The starting design was a 114-residue nanobody (VHH) modelled against a UbiC transcription regulator-associated domain-containing protein from Pseudonocardiaceae, possibly just one domain of it.

Target sequence: MYARLEESGRRVASFAEKVGSRMPTPEEASRLQLGQGVTVLTVARVAYAQDGTPLEVNDMVLPADRCELTYEWTAD

Starting nanobody: QVQLVESGGGLVQAGGSLRLSCAASGSDDDYLFQGWYRQAPGKQRELVAAILIDGTTNYADSVKGRFTLSRDNAKNTVYLQMNSLKPEDTAVYYCNVYDYRMYWGQGTQVTVSS

In silico complex, binder last:
């Protein structure tokens, strides 16, 4: 679920993200058409302005048997 | 699930002070952010103060220097100390938490009379 917390066109300066896993609720299992024993990945992300103001949030529930998260970054 | 219970609102004269409390109950105290929003009649809900995941505190410009947000981790409770209150601070104040989803309290009315 995406939500904007501030109306201005303020620039995103940083993100914070929380990733977890759990068994789905019955509603989630039905909506996502999950098989028995299939877990979900939970992803919650907030975008911050440079002064730390939360600008927007996005939280997702993903089927763990069909979705993966990939991250790339430079070590220098 | 996170449940939020606010207290401390009321009627106060301009220049006065109030302290709001928000007790959080649930399985997790590592929130992405936790704090207070407010909504005045006919206006959009706006951020007042939040404690972020890194422990820093952010305030709306309109309340900086007058409001102080603090947290008692042992009680999983945040406090908003509101000093030098102005009539424009009149609003319903909502405690909120962002963890794996957004959680809101039921709101507490703050009314500042001139």
């Amino acid at each position: 679920m995406y939500a904007r917390l501030e109306e201005s066109g303020r620039r995103v300066a940083s993100f914070a993200e929380k990733v977890g896993s759990r068994m789905p609720t019955p509603e989630e299992a039905s909506r996502l058409q999950l098989g028995q024993g299939v877990t979900v990945l939970t992803v919650a992300r907030v975008a911050y302005a440079q002064d730390g103001t939360p600008l927007e949030v996005n939280d997702m529930v993903l089927p763990a048997d069909r979705c993966e998260l990939t991250y790339e970054w430079t070590a220098d | 699930q996170v449940q939020l219970v606010e207290s401390g609102g009321g009627l106060v004269q301009a220049g006065g002070s109030l302290r709001l409390s928000c007790a959080a109950s649930g399985s997790d105290d590592d929130y992405l952010f936790q704090g207070w929003y407010r909504q005045a009649p006919g206006k959009q809900r706006e951020l007042v103060a939040a404690i972020l995941i890194d422990g820093t505190t952010n305030y709306a410009d309109s309340v900086k220097g007058r409001f102080t947000l603090s947290r008692d981790n042992a009680k999983n409770t945040v406090y908003l100390q509101m000093n030098s209150l102005k009539p424009e601070d009149t609003a319903v104040y909502y405690c909120n938490v962002y963890d794996y989803r957004m959680y809101w309290g039921q709101g507490t009315q703050v009314t500042v009379s001139s």

Nothing was measured experimentally: all structures and binding effects were computed predictions. Numbering is sequential along each chain, with no antibody scheme, and residues belong to the nanobody unless marked as the target's.

The nanobody lay across the target's strands and adjoining loops. In CDR1, L32 rested on target A16, K18, A44 and V46 and made a backbone hydrogen bond to target Y48, while F33 covered target L5, V46, P54 and V57. CDR2 met the target's 48–53 stretch through L52 and N58, and CDR3 packed through Y98, Y100 and M102. Target K18 formed salt bridges with D28 and D99 and a backbone hydrogen bond with D30.

## Trial 1

L32->I and D99->E were predicted to impair binding severely. The variant had no reliable pose, so its contacts were unknown. Isoleucine's branching may have disturbed the leucine's fit, or the longer glutamate the salt bridge to target K18.

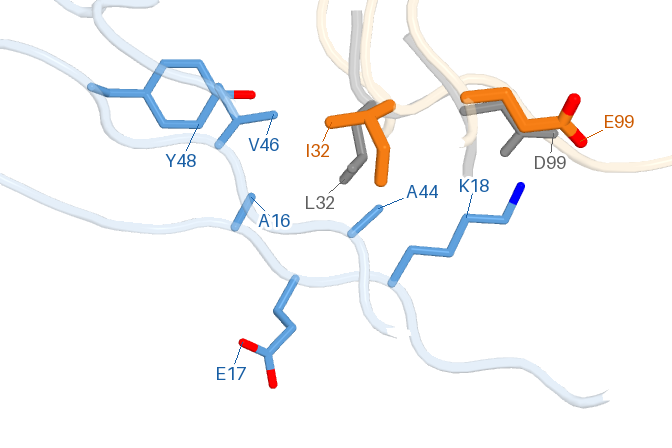
L32->I and D99->E near target A16, K18, A44 and V46, with old side chains gray, new ones orange and target residues blue. Only one of the repeated predictions is pictured each time, with dashes for its possible hydrogen bonds; the text follows the consensus of the predictions, so the two can differ.

## Trial 2

With F33->L, Y98->L and Y100->F, predicted binding fell far below the start's. Two rings that had covered target V46 and V57 were gone, a plausible cost, but the model could not place the variant with confidence.

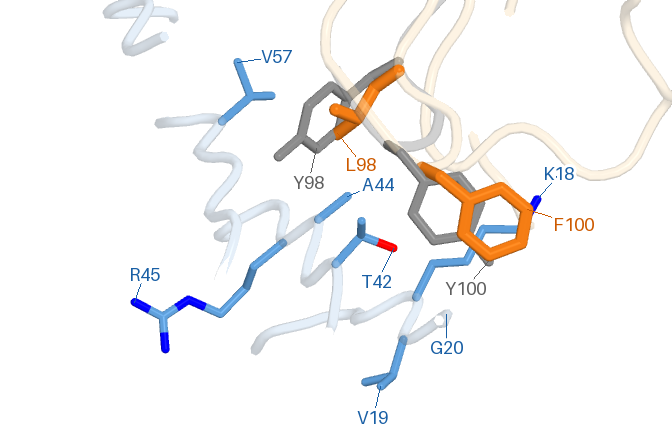
Y98->L and Y100->F with target K18, T42, A44 and V57.

## Trial 3

L52->Y with D99->T was predicted to impair binding greatly. L52 had lain against target Y48 and G52, where tyrosine would need more room, and threonine lacked D99's charge for target K18. No dependable pose emerged to test either explanation.

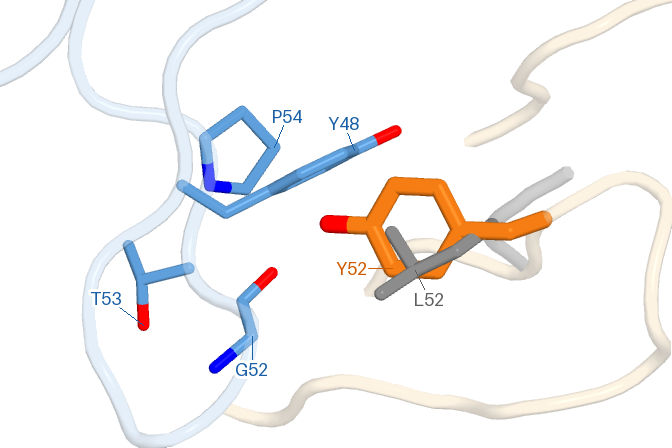
L52->Y, laid onto the earlier design's pose, beside target Y48 and G52.

## Trial 4

N58->W and Y100->F impaired predicted binding. N58 had hydrogen-bonded to target T53 and the target D51 backbone, a polar setting that might suit a bulky indole poorly. The new pose was uncertain, and neither replacement could be singled out.

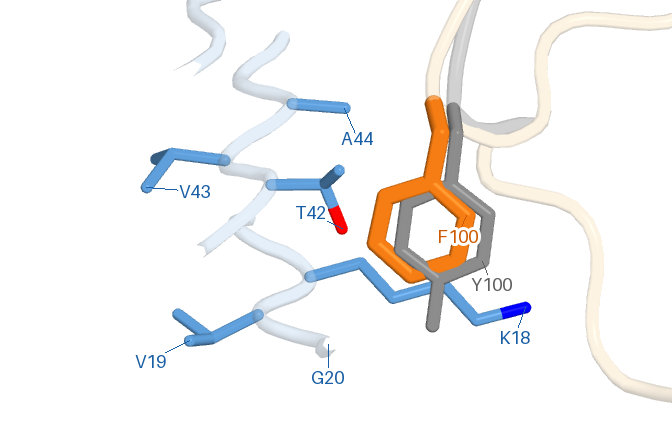
Y100->F near target K18, G20 and T42.

## Trial 5

A large impairment was predicted for D30->N with Y100->P. Proline removed the ring lying on target K18, G20 and T42 and may have bent CDR3, although the new contacts could not be established. The starting design remained the incumbent.

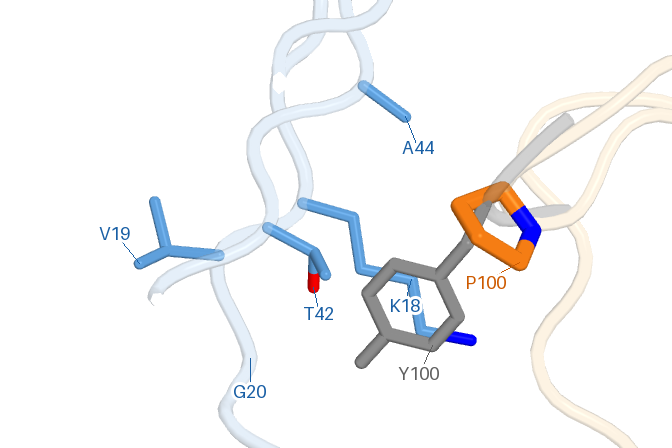
Y100->P beside target K18, G20 and T42.

## Trial 6

N58->S, Y98->M and Y100->D were predicted to improve binding, and all three were carried forward. S58 kept only the hydrogen bond to target T53. M98 preserved the nonpolar packing on target A44, V46 and V57, giving up tyrosine's contact with target D59 and its hydrogen bonds to the target backbone. D100 left target K18 and G20, stayed against target T42 and gained a salt bridge to target R22. That charge pair may have outweighed the losses, but it was not tested alone.

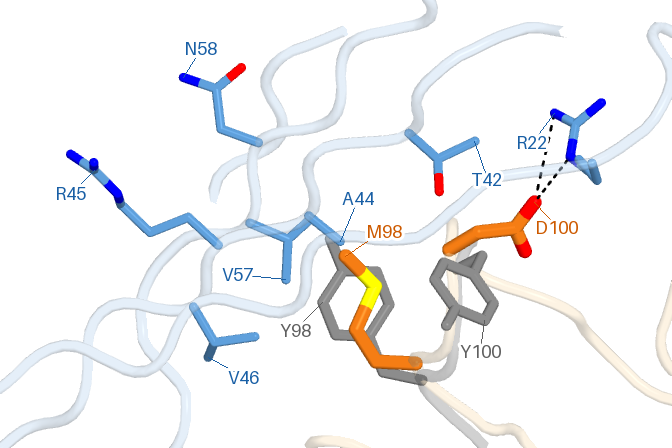
Y98->M and Y100->D with target R22, T42, A44, V46 and V57.

## Trial 7

Against the new incumbent, M98->I and D100->Y were predicted to impair binding. I98 touched target P54 in place of A44, and Y100 exchanged the bridge to target R22 for packing on target K18 and G20. F33 also lost target L5, V46 and V57, suggesting that the disturbance had spread across the hydrophobic patch.

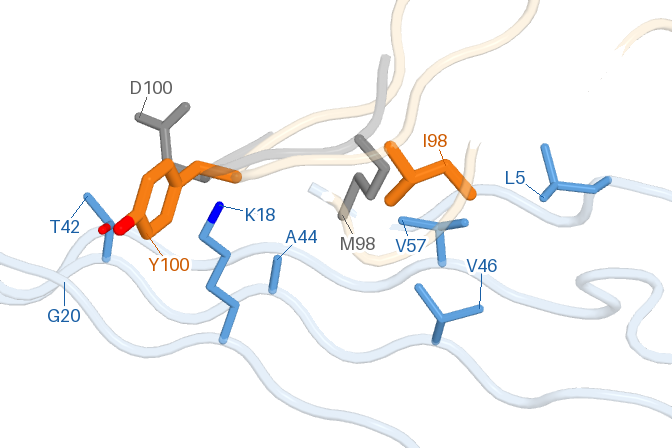
M98->I and D100->Y with target K18, G20, A44, V46 and V57.

## Trial 8

F33->L and D100->Y sharply impaired modelled binding. The pair removed both the ring on the hydrophobic patch and the charge facing target R22. Either could have mattered, and the variant found no convincing pose.

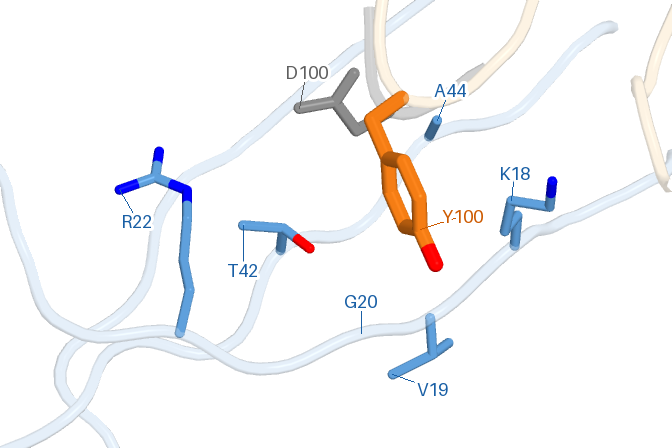
D100->Y near target K18, R22 and T42.

## Trial 9

D28->I with F33->L was predicted to impair binding. I28 made no lasting contact where aspartate had paired with target K18. L33 reached only target P54, apparently too small to span the phenylalanine's patch. New contacts from Y37 to target L5 and L47 to target P54 did not compensate.

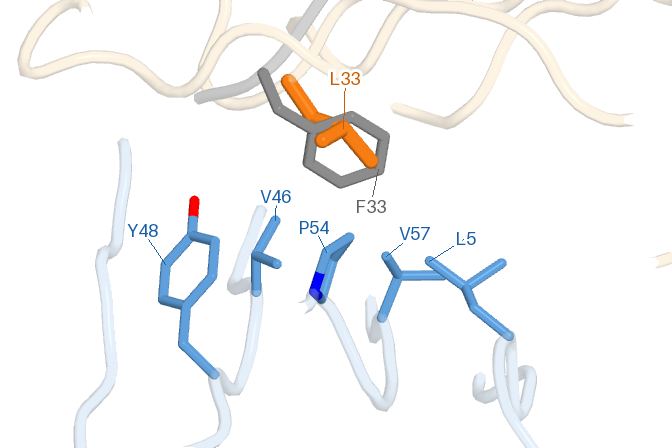
F33->L among target L5, V46, P54 and V57.

## Trial 10

Predicted binding improved with D30->S and M102->L, and this variant became the incumbent. S30 retained the backbone hydrogen bond to target K18 and added another hydrogen bond to it, as a small hydroxyl side chain can. L102 kept target V57 but lost target L5. The benefit could have come from either replacement.

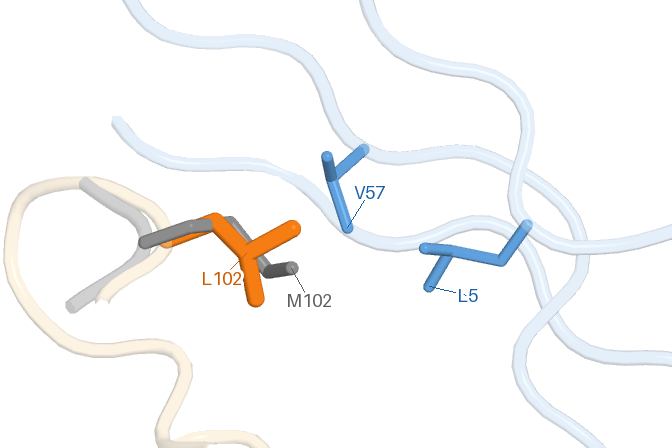
M102->L with target L5 and V57.

## Trial 11

Y31->E and F33->W were predicted to impair binding heavily. Y31, in CDR1, had made no stable target contact, whereas F33 sat centrally. Tryptophan may have crowded that site, or glutamate altered the loop; the pose was too uncertain to tell.

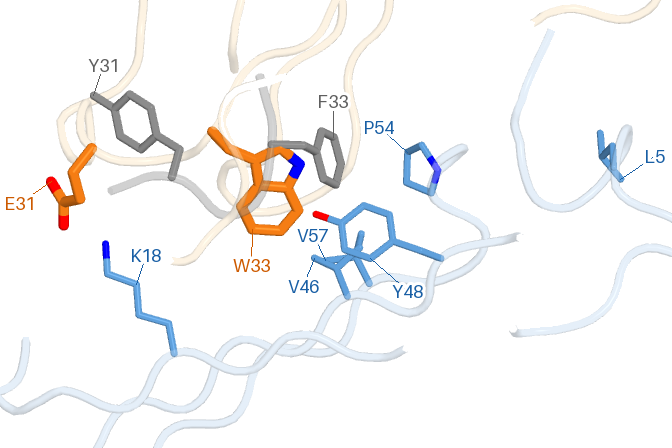
Y31->E and F33->W with target L5, K18, V46, P54 and V57.

## Trial 12

D28->S, S58->Q and D100->G brought a steep drop in predicted binding. The acids paired with target K18 and R22 were both removed, and the residue facing target T53 grew longer. Weaker charge pairing was a possible cause, though no trustworthy pose supported it.

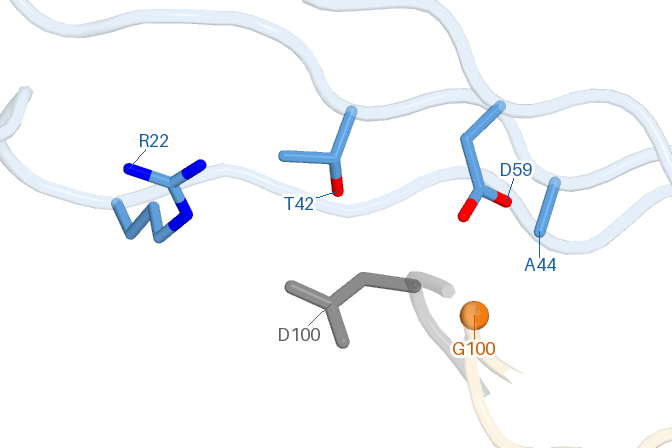
D100->G near target R22 and T42.

## Trial 13

S58->Y and D99->Y left predicted binding about the same and were not kept. Y58 traded the hydrogen bond to target T53 for packing against target D51, and Y99 lay against target K18 without a salt bridge. F33 gained target Y48 while L52 lost target G52. The new packing may have offset the lost polar contacts.

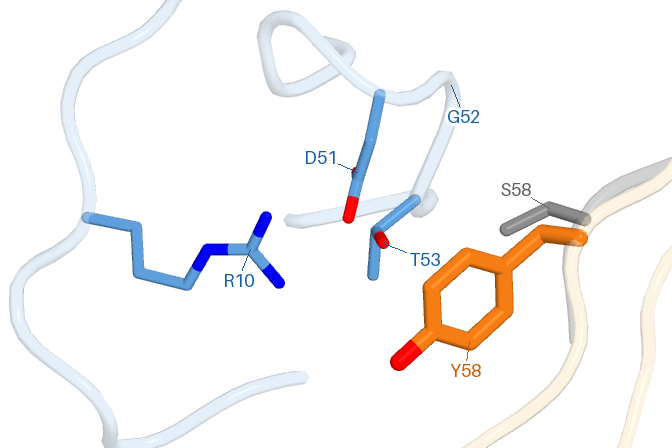
S58->Y beside target D51, G52 and T53.

## Trial 14

Y31->F alone was predicted to improve binding and joined the incumbent. With the hydroxyl gone, the ring only grazed target K18, which hardly explained the result. Elsewhere, F33 gained target Y48 and A50 met target P54, so the benefit may have come from a small change in how the nanobody sat.

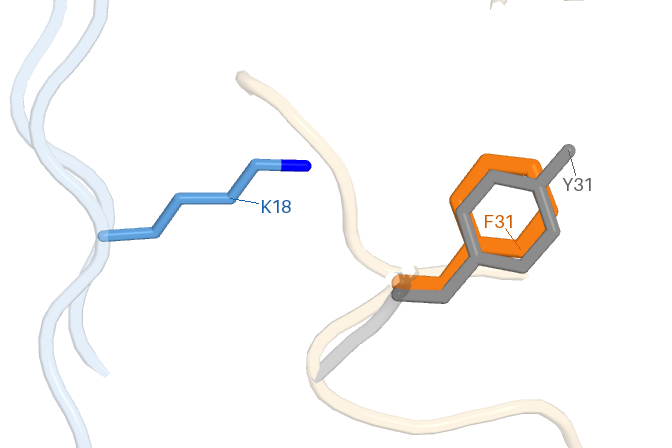
Y31->F beside target K18.

## Trial 15

Little change in binding was predicted for D29->S with T56->R, and the incumbent stood. In CDR1, S29 hydrogen-bonded to target K18 where aspartate had held no steady contact, and S58 regained a hydrogen bond to target T53. In CDR2, R56 merely brushed the target, as threonine had. The added hydrogen bonds brought no evident net benefit.

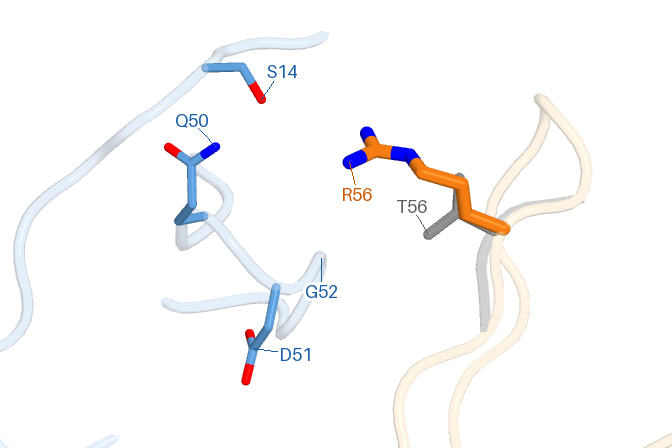
T56->R near target S14, Q50, D51 and G52.

## Trial 16

D28->I, Q34->T and T56->R were predicted to leave binding essentially unchanged, and none was retained. D28 had by then lost its salt bridge, and neither position 28 nor 34 engaged the target steadily before or after. R56 skimmed target S14, and S58 picked up target G52 and T53. The replaced positions appeared peripheral.

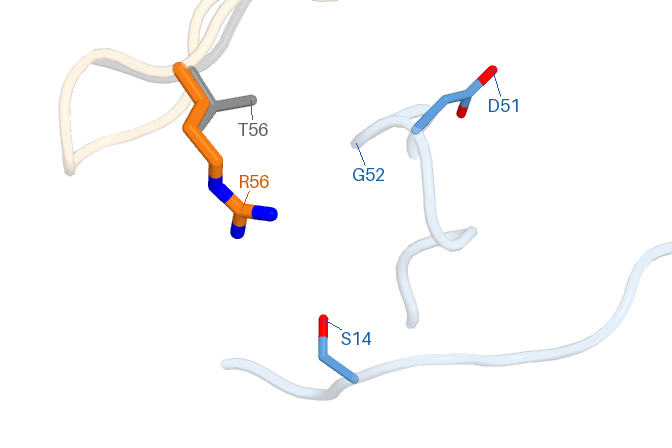
T56->R with target S14, D51 and G52.

## Trial 17

T56->K and M98->K were predicted to impair binding severely. K56 hydrogen-bonded to the target Q50 backbone, S58 gained target G52 and T53, and K98 formed a salt bridge with target D59. However, K98 lost target A44, and R101 left target D59 and came close to the like-charged target R22. That repulsion, and the cost of a charge beside target V46 and V57, may have outweighed the new bonds.

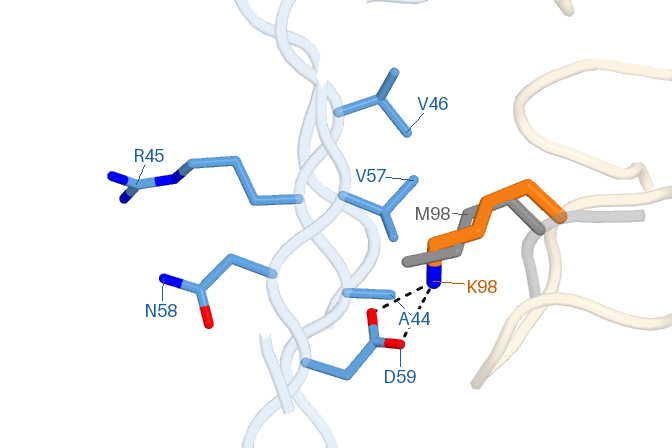
M98->K among target A44, V46, V57 and D59.

## The final design

The best design came from trial 14 and carried D30->S, Y31->F, N58->S, Y98->M, Y100->D and M102->L. It was predicted to bind far better than the start, with a confidently modelled interface.

Final nanobody: QVQLVESGGGLVQAGGSLRLSCAASGSDDSFLFQGWYRQAPGKQRELVAAILIDGTTSYADSVKGRFTLSRDNAKNTVYLQMNSLKPEDTAVYYCNVMDDRLYWGQGTQVTVSS

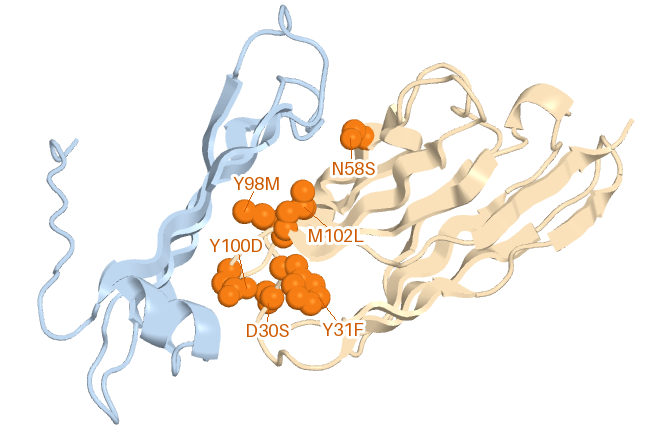
The whole final complex, with the target pale blue, the nanobody pale orange and side chains that differ from the start as orange spheres.

## What the predictions favored

The predictions favored nonpolar cover for the target patch around A44, V46, P54 and V57, supplied by L32, F33 and the flexible M98 and flanked by A50, L52 and L102. Around it, they favored D100 facing target R22, with S30 and D99 engaging target K18, although tyrosine at 99 was tolerated alongside Y58. Phenylalanine was preferred over tyrosine at 31, the only replacement tested alone.

The changes to avoid, all judged in combinations, were leucine or tryptophan at 33, isoleucine at 32, branched or charged side chains at 98, and loss of the acid at 100. Extra polar contacts at the rim counted for little in the predictions, which favored keeping the hydrophobic centre intact and positive charge away from target R22.